Scientist: The target is an HTH domain-containing protein from Kutzneria: MVTQSCPQRGNDMFDAAGLEILTRAECLVLLRTVPLGRIVFTDQAMPAVLPVNFSVWDGSLLIRTGAGSKLVAATRNAVVAFEVDDIDPDTGKGWSVVVVGRSGVVDHPAELAEAEQTAPQTWVGGRDRLIRIAIGSISGRRISEVLPG

The starting design is an 85-residue minibinder: SKEEEIERKAREAAKTIKSLREFKRFVVELNLEIAKLFDDFDLNVNLIRENGKLVWEMTVRLSKNVRFILSIDEDDEVSLKIFKR

Computed backbone of the complex, before any changes:
Amino acid sequence: MVTQSCPQRGNDMFDAAGLEILTRAECLVLLRTVPLGRIVFTDQAMPAVLPVNFSVWDGSLLIRTGAGSKLVAATRNAVVAFEVDDIDPDTGKGWSVVVVGRSGVVDHPAELAEAEQTAPQTWVGGRDRLIRIAIGSISGRRISEVLPG
Amino acid sequence: SKEEEIERKAREAAKTIKSLREFKRFVVELNLEIAKLFDDFDLNVNLIRENGKLVWEMTVRLSKNVRFILSIDEDDEVSLKIFKR
């Protein structure tokens, strides 16, 4: 029989695998702390995943991509997922966060001008577009060290 | 002021952070502290290329008049730039 002798770390929620379930507030904090994530989208009825730079802006994620990319077309008024994590390879500790929300291209001039102040820097030259993903649902897990009781 | 408190912490961090791991830890800790003190702020981390080096860059806006950028490059060199009106 496994006892419940280990103290809980201020969060009483755990999933079936024993990982700490993060609150929305915790997820939003962590989401801002790293520069890279993975957009998960549908391309011609198939799942696709791409690593991208992103920033958080006005309740949304901002992603920069090339103007003619398939990503622009695939994210026009679509529901996508976005995954972010940071796992320390030395300890195995860290966290993951997933956002699911509706995406679209930032086209309105006033919105574009404001978003550009926060948007990630381009890695590749040339014309690009900003894609906005609304932070609709957000969920996350913490990978914690299990201490001997 | 609360802005001055956060600025002081950033200045101390610029002197004491020696690695990307320490930088990442500070980003999380600072974000939590700012969230307790400010209702409206912005904080983001970006990976950029500057002078041929990869740089992890935390950009923080505390108010319309105060923002700062704390960075660590691939050689573990830290810089802090503070902008006030």
């Amino acid at each position: 029989m496994v006892t419940q002798s280990c103290p809980q770390r201020g969060n009483d929620m755990f999933d079936a695998a024993g990982l700490e379930i993060l609150t929305r507030a915790e997820c939003l904090v962590l989401l801002r702390t790293v520069p890279l994530g993975r957009i998960v989208f549908t391309d011609q009825a198939m799942p696709a995943v791409l690593p991208v730079n992103f920033s958080v802006w006005d309740g949304s994620l901002l992603i920069r991509t090339g103007a003619g990319s398939k990503l622009v077309a695939a994210t026009r008024n679509a529901v996508v997922a976005f995954e972010v994590d940071d796992i320390d390879p030395d300890t195995g500790k860290g966290w993951s966060v997933v956002v699911v929300g509706r995406s679209g291209v930032v086209d309105h001039p006033a919105e574009l001008a404001e978003a550009e102040q926060t948007a990630p820097q381009t890695w590749v030259g040339g014309r690009d577009r900003l894609i906005r993903i609304a932070i609709g649902s957000i969920s996350g897990r913490r990978i914690s060290e299990v201490l001997p009781g | 002021s609360k802005e001055e408190e956060i600025e002081r912490k950033a200045r101390e961090a610029a002197k004491t952070i020696k690695s990307l791991r320490e930088f990442k830890r500070f980003v999380v800790e600072l974000n939590l502290e700012i969230a307790k003190l400010f209702d409206d702020f912005d904080l983001n981390v970006n990976l950029i290329r500057e002078n041929g080096k990869l740089v992890w860059e935390m950009t923080v806006r505390l108010s319309k008049n105060v923002r700062f950028i704390l960075s660590i490059d691939e050689d573990d060199e830290v810089s802090l730039k503070i902008f006030k009106r």

How does it sit on the target?

Colleague: The structures and the effects of substitutions are all computed predictions, with nothing measured. The binder's second helix rests against target Val29 and Thr33 and forms salt bridges to target Asp86, Asp88 and Asp90. Its first strand hydrogen-bonds with target Arg32 and Val56, then runs past target Pro35 toward Gln121 and Trp123.

Scientist: What does R21K do to the binder?

Colleague: Predicted binding is about the same, so the starting design remains the parent sequence, on which mutants are built. Binder Arg21 pairs with target Asp88 and Asp90, while lysine reaches only Asp88. The binder's strand also loses contacts with target Pro35 and Ser55, at no evident cost.

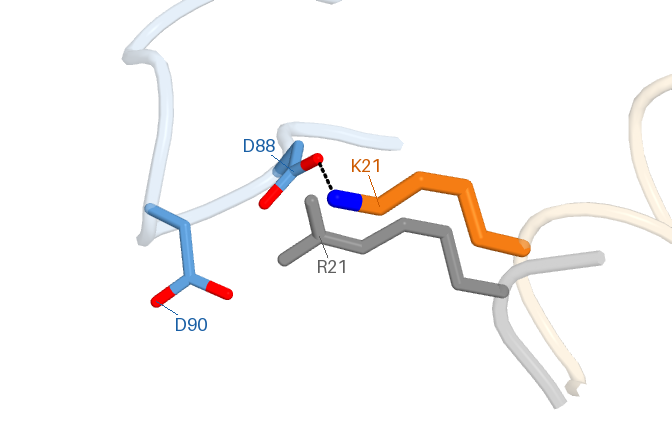
R21K beside target Asp88 and Asp90, with the old side chain gray, the new one orange and target residues blue. These views use one predicted model apiece and draw its polar contacts as dashes; the text goes by what most predictions agree on, which may be fewer bonds.

Scientist: And N44Y?

Colleague: This mutant is far less likely to bind, by the model. Binder Asn44 fits against target Ser55 and hydrogen-bonds to the backbone of target Val56. With tyrosine, the binder cannot be placed reliably, perhaps because the ring is too large for that spot.

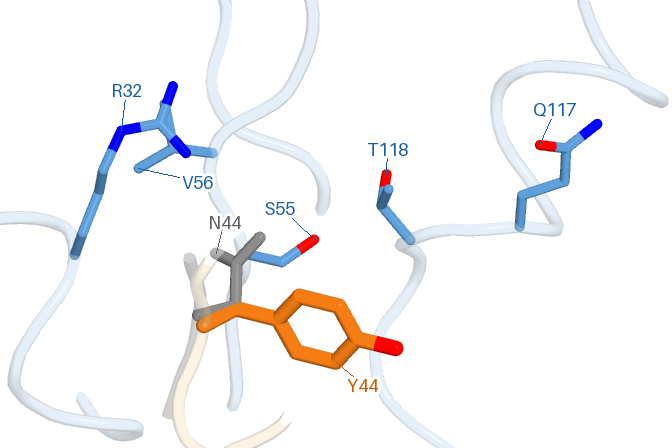
N44Y with target Arg32, Ser55, Val56, Gln117 and Thr118.

Scientist: What about F41Y+N46H+R85N?

Colleague: The modelled interface improves, and this becomes the parent sequence. Binder His46 keeps the hydrogen bond to target Ser55 and adds packing against target Pro120. Binder Tyr41 grazes target Arg32, where phenylalanine had no lasting contact, and position 85 stays off the interface. Either new contact could contribute, but their effects can't be separated here.

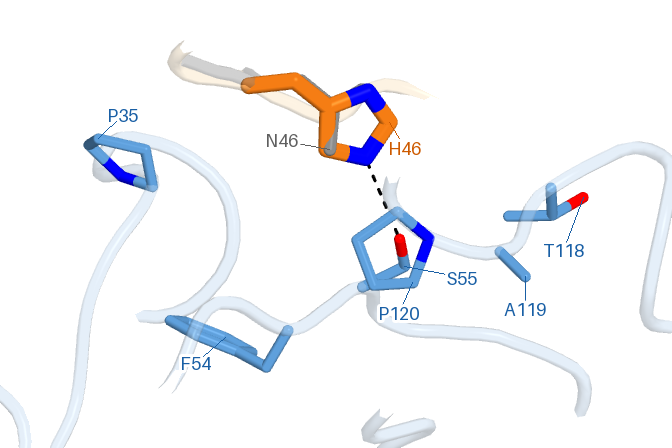
N46H among target Pro35, Phe54, Ser55 and Pro120.

Scientist: How does W56V fare?

Colleague: It is expected to hurt. Binder Trp56, on the second strand, lies against target Pro35. Valine loses that contact, probably because it is too short to reach.

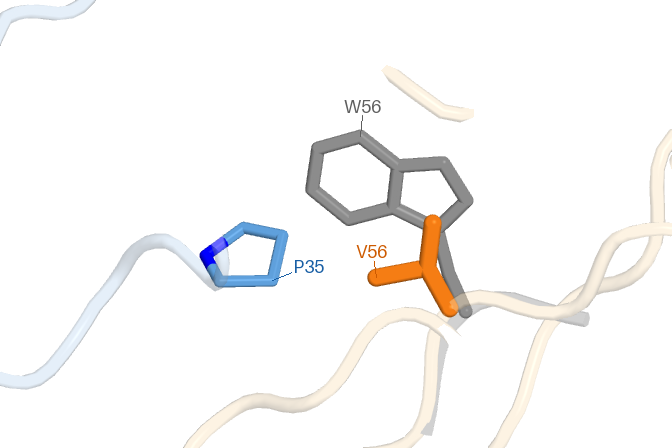
W56V next to target Pro35.

Scientist: And R21E+V27F+I48Y?

Colleague: Predicted binding is weaker. Binder Phe27 adds target Arg32 to its contact with Thr33, and binder Tyr48 still meets target Gln121, but the salt bridges from binder positions 21 and 24 disappear. Repulsion between glutamate and the target's aspartates is a plausible cause, though the other substitutions may share the blame.

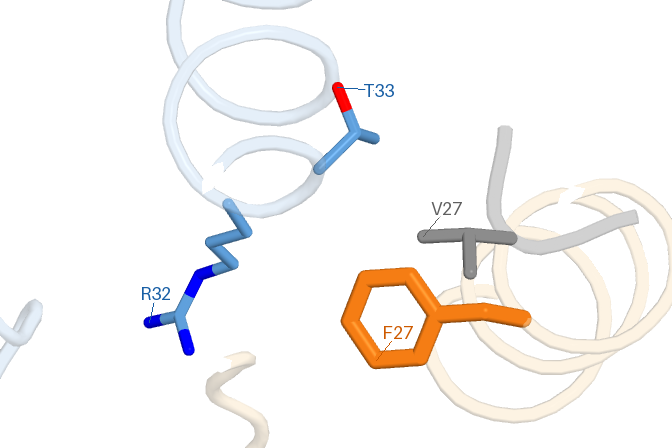
V27F with target Arg32 and Thr33.

Scientist: What happens with L47H?

Colleague: The modelled interface deteriorates. Binder Leu47 nestles against target Pro35 and Trp123, whereas histidine retains only the proline. A polar ring seems a poorer match for this nonpolar patch.

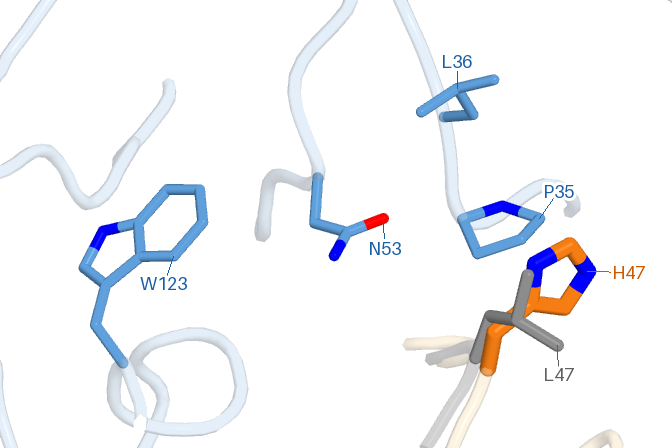
L47H among target Pro35, Leu36, Asn53 and Trp123.

Scientist: And L43E?

Colleague: It is expected to help, and it enters the parent sequence. Like leucine, glutamate lies against target Arg32 and hydrogen-bonds to it through the backbone. Nearby, binder Asp42 gains a salt bridge and Val45 a backbone hydrogen bond to that arginine, while binder Asn31 and His46 lose hydrogen bonds. The added negative charge may settle the strand around the arginine.

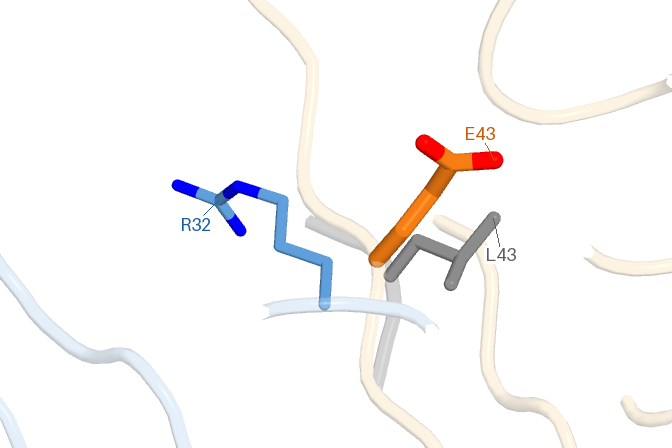
L43E beside target Arg32.

Scientist: What comes of N31A+E43L?

Colleague: Predicted binding is much stronger, making this the new parent sequence. Binder position 43 returns to leucine with the same contacts, so N31A alone distinguishes this mutant from the parent sequence before L43E and earns the credit. Binder Asn31 pressed against target Thr33, while alanine only brushes Val29 and Thr33 there. A small, helix-favoring residue may let the surfaces meet without burying a polar amide.

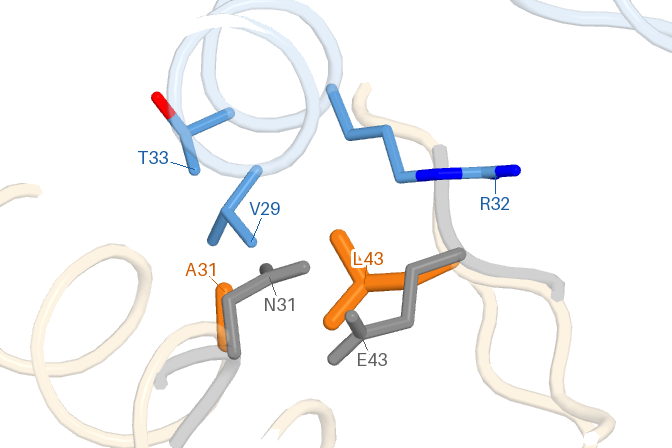
N31A+E43L with target Val29, Arg32 and Thr33.

Scientist: How about R21K+N44L+R49Y?

Colleague: The modelled interface deteriorates sharply. Binder Lys21 keeps the salt bridges, but Leu44 gives up target Ser55 and Val56, and binder Tyr49 loses the backbone hydrogen bond that arginine made to target Gln121. Since R21K was tolerated earlier, suspicion falls on the strand substitutions.

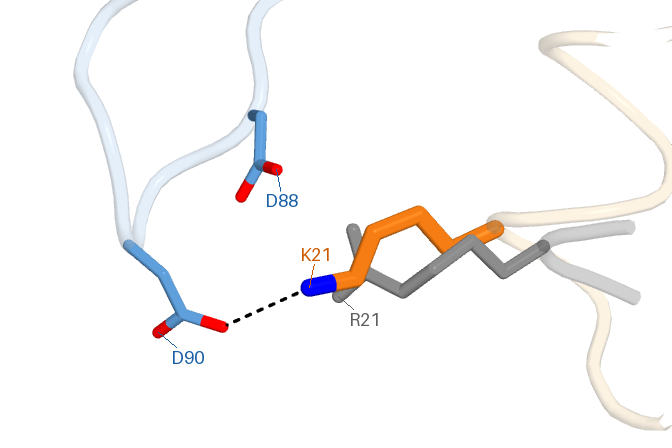
R21K facing target Asp88 and Asp90.

Scientist: And L43G+L47M?

Colleague: Predicted binding hardly moves, and the parent sequence stays. Binder Gly43 loses its packing against target Arg32 but keeps the backbone hydrogen bond, which needs no side chain. Binder Met47 covers target Pro35, Trp123 and now Leu36, though its backbone bond to Trp123 is gone. A flexible hydrophobic residue appears acceptable there.

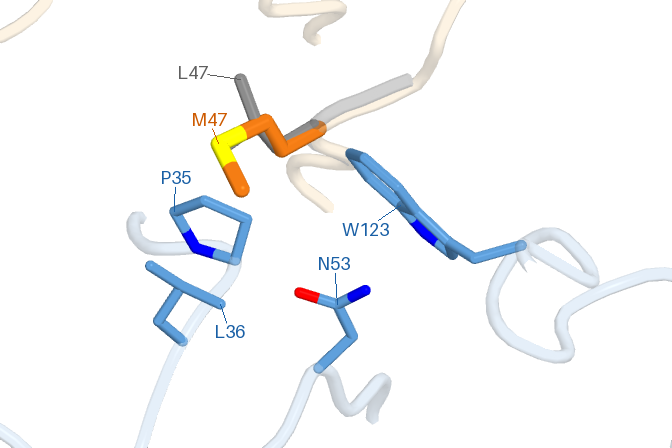
L47M among target Pro35, Leu36, Asn53 and Trp123.

Scientist: What does I48V+W56Y do?

Colleague: By the model it is about as likely to bind, and it isn't carried forward. The shorter binder Val48 only skims target Gln121, while binder Tyr56 preserves the contact with target Pro35. Given the valine result at binder position 56, an aromatic ring's reach may be what counts.

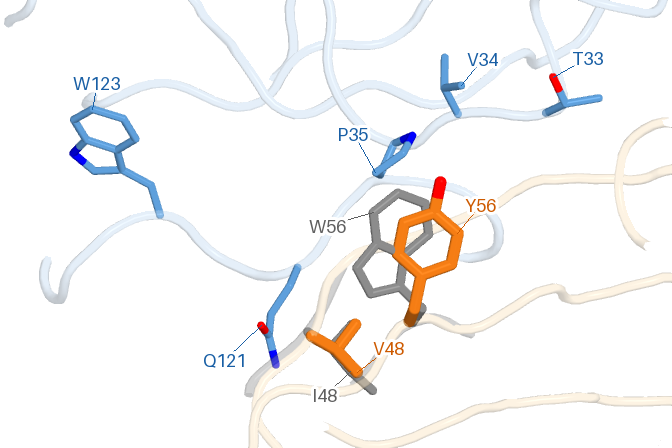
I48V+W56Y with target Pro35, Gln121 and Trp123.

Scientist: And Y41D?

Colleague: That is expected to hurt badly. In the parent sequence, Tyr41 in the binder's loop now rests against target Arg32, and aspartate makes no lasting contact. Opposite charge apparently cannot replace a broad ring lying along the arginine.

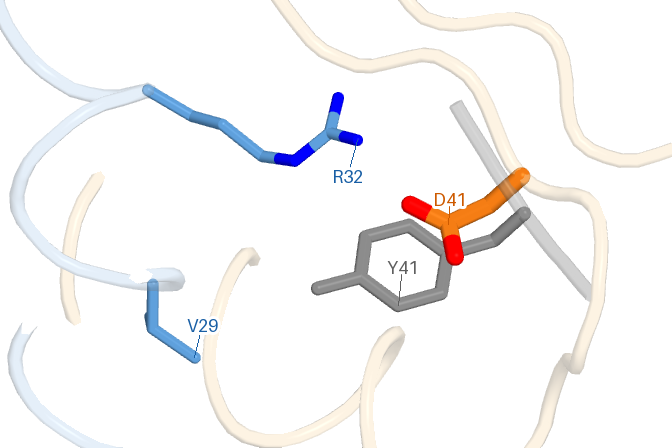
Y41D near target Val29 and Arg32.

Scientist: What about A31S+Y41R?

Colleague: Predicted binding is much weaker. Binder Ser31 brushes target Val29 and Thr33 as alanine did, while binder Arg41 loses the contact with target Arg32 and might repel it. That echoes Y41D, although serine's polarity could also carry a cost.

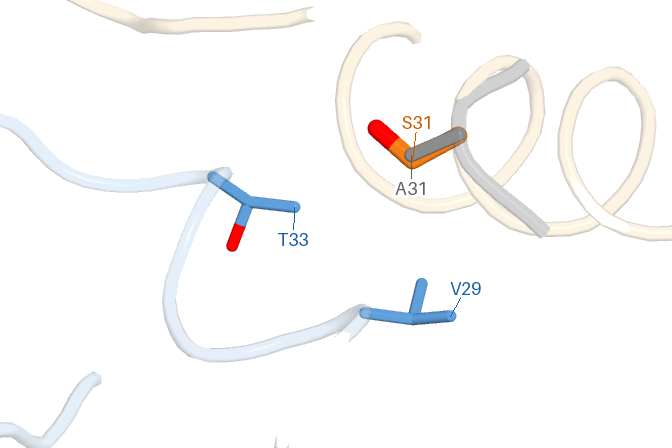
A31S beside target Val29 and Thr33.

Scientist: How does L54I fare?

Colleague: The modelled interface is essentially unchanged, so leucine stays. Binder Leu54 touched target Trp123 in the starting design, but in this parent sequence it has no persistent contact, and neither does isoleucine.

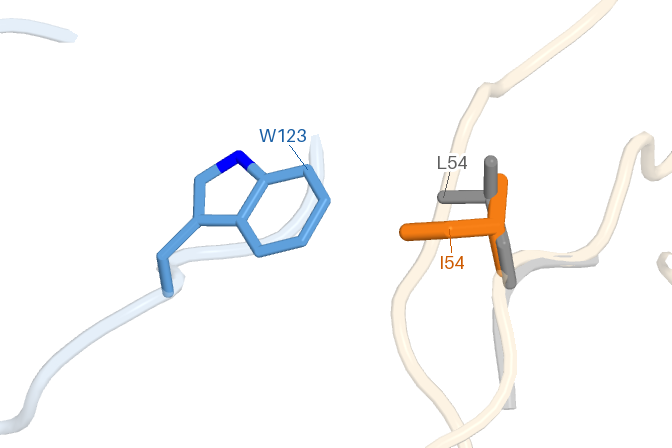
L54I with target Trp123.

Scientist: And L54S?

Colleague: Predicted binding again holds level, and the parent sequence is kept. Serine also stays clear of the target, while binder Val28 picks up target Leu30. Tolerance of both isoleucine and a small polar residue suggests that this position contributes little to the interface.

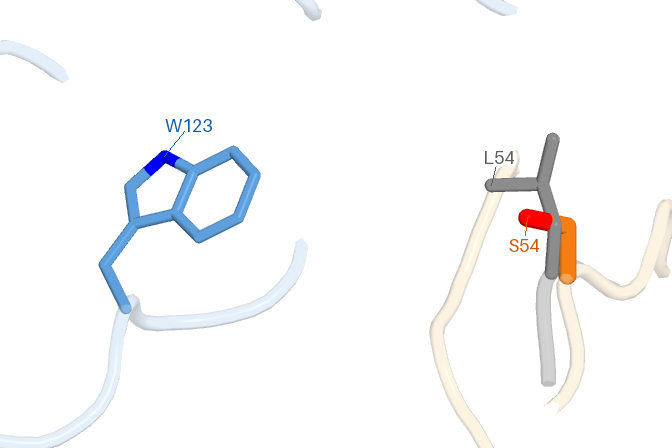
L54S with target Trp123.

Scientist: What happens with V28P+Y41F+N44Q?

Colleague: By the model, binding becomes far less likely. Binder Pro28 has only glancing contact with target Thr33, binder Phe41 leaves target Arg32, and binder Gln44 keeps the bond to target Val56 but no longer lies against Ser55. Proline may also distort the helix, so there are several possible causes.

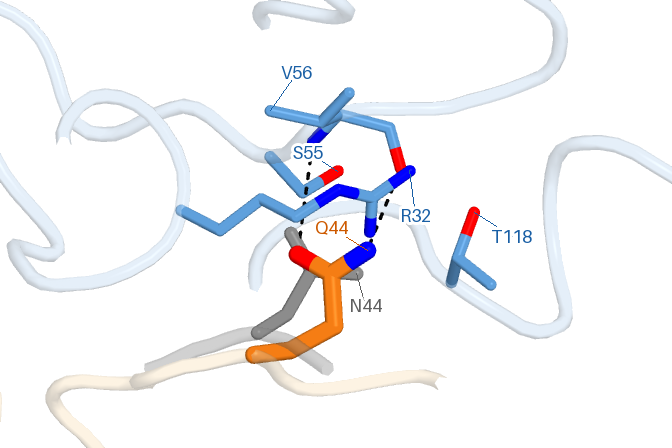
N44Q among target Arg32, Ser55, Val56 and Thr118.

Scientist: And A31L+A35Y+N44E?

Colleague: The modelled interface deteriorates severely, leaving no dependable arrangement from which to read new contacts. Binder Ala31 and Ala35 sat lightly against target Val29, so larger residues might crowd it. Glutamate also lacks the amide with which binder Asn44 can donate a hydrogen bond to the target's backbone.

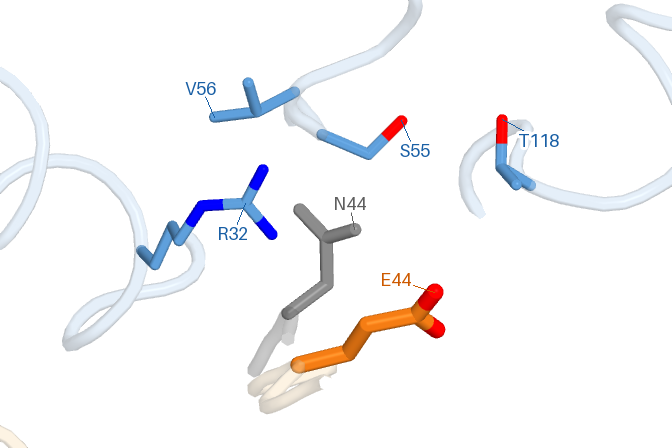
N44E with target Arg32, Ser55, Val56 and Thr118.

Scientist: What about L43D+N44L+H46I?

Colleague: Predicted binding is far weaker, and the binder's placement is uncertain. The original residues met target Arg32, Ser55 and Val56, with binder His46 lightly touching the stretch around target Pro120. Leucine's side chain cannot replace the hydrogen bond of binder Asn44, which may matter, but no single substitution can be blamed.

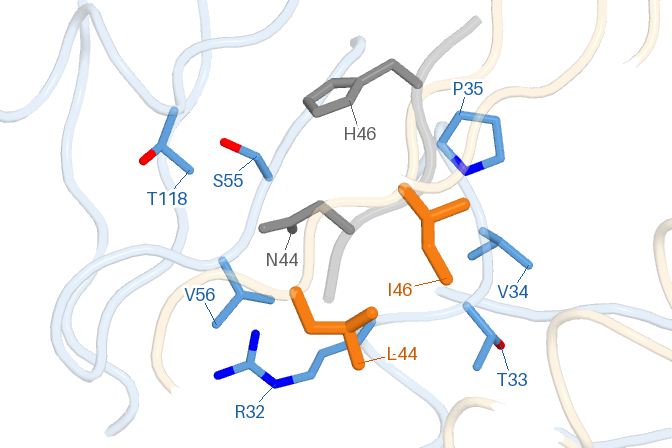
N44L+H46I laid onto the parent sequence's pose, with target Arg32, Pro35, Ser55, Val56 and Thr118.

Scientist: Which design comes out best overall?

Colleague: The one carrying N31A+F41Y+N46H+R85N, which has a confidently modelled interface and much stronger predicted binding than the start: SKEEEIERKAREAAKTIKSLREFKRFVVELALEIAKLFDDYDLNVHLIRENGKLVWEMTVRLSKNVRFILSIDEDDEVSLKIFKN

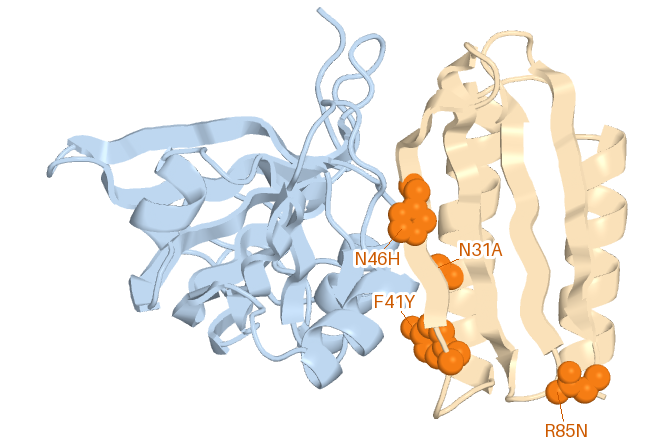
The whole final complex, with the target pale blue, the binder pale orange and side chains that differ from the start as orange spheres.

Scientist: So what does this target want from a binder?

Colleague: On the binder's helix, the predictions favor positive residues at 21 and 24, facing target Asp86, Asp88 and Asp90. Nonpolar binder Val27, Val28 and Leu32 cover target Thr33 and Val29, with a small alanine preferred at binder position 31.

Around target Arg32, they favor the binder's Tyr41 ring, acidic Asp42 and backbone hydrogen bonds from positions 43 and 45, with some freedom in the side chain at 43. Binder Asn44 suits target Ser55 and Val56. Every mutant replacing it has far weaker predicted binding, though only tyrosine was tried alone. Target Pro35 and Trp123 are best met by leucine or methionine at binder position 47, with tryptophan or tyrosine at 56 also covering the proline. Binder position 54 is permissive.

The predictions argue against a charged residue at binder position 41, a polar ring at 47 or a short side chain at 56. More tentatively, since these came in combinations, they discourage an acid at 21, proline in the helix and bulk at 31 and 35.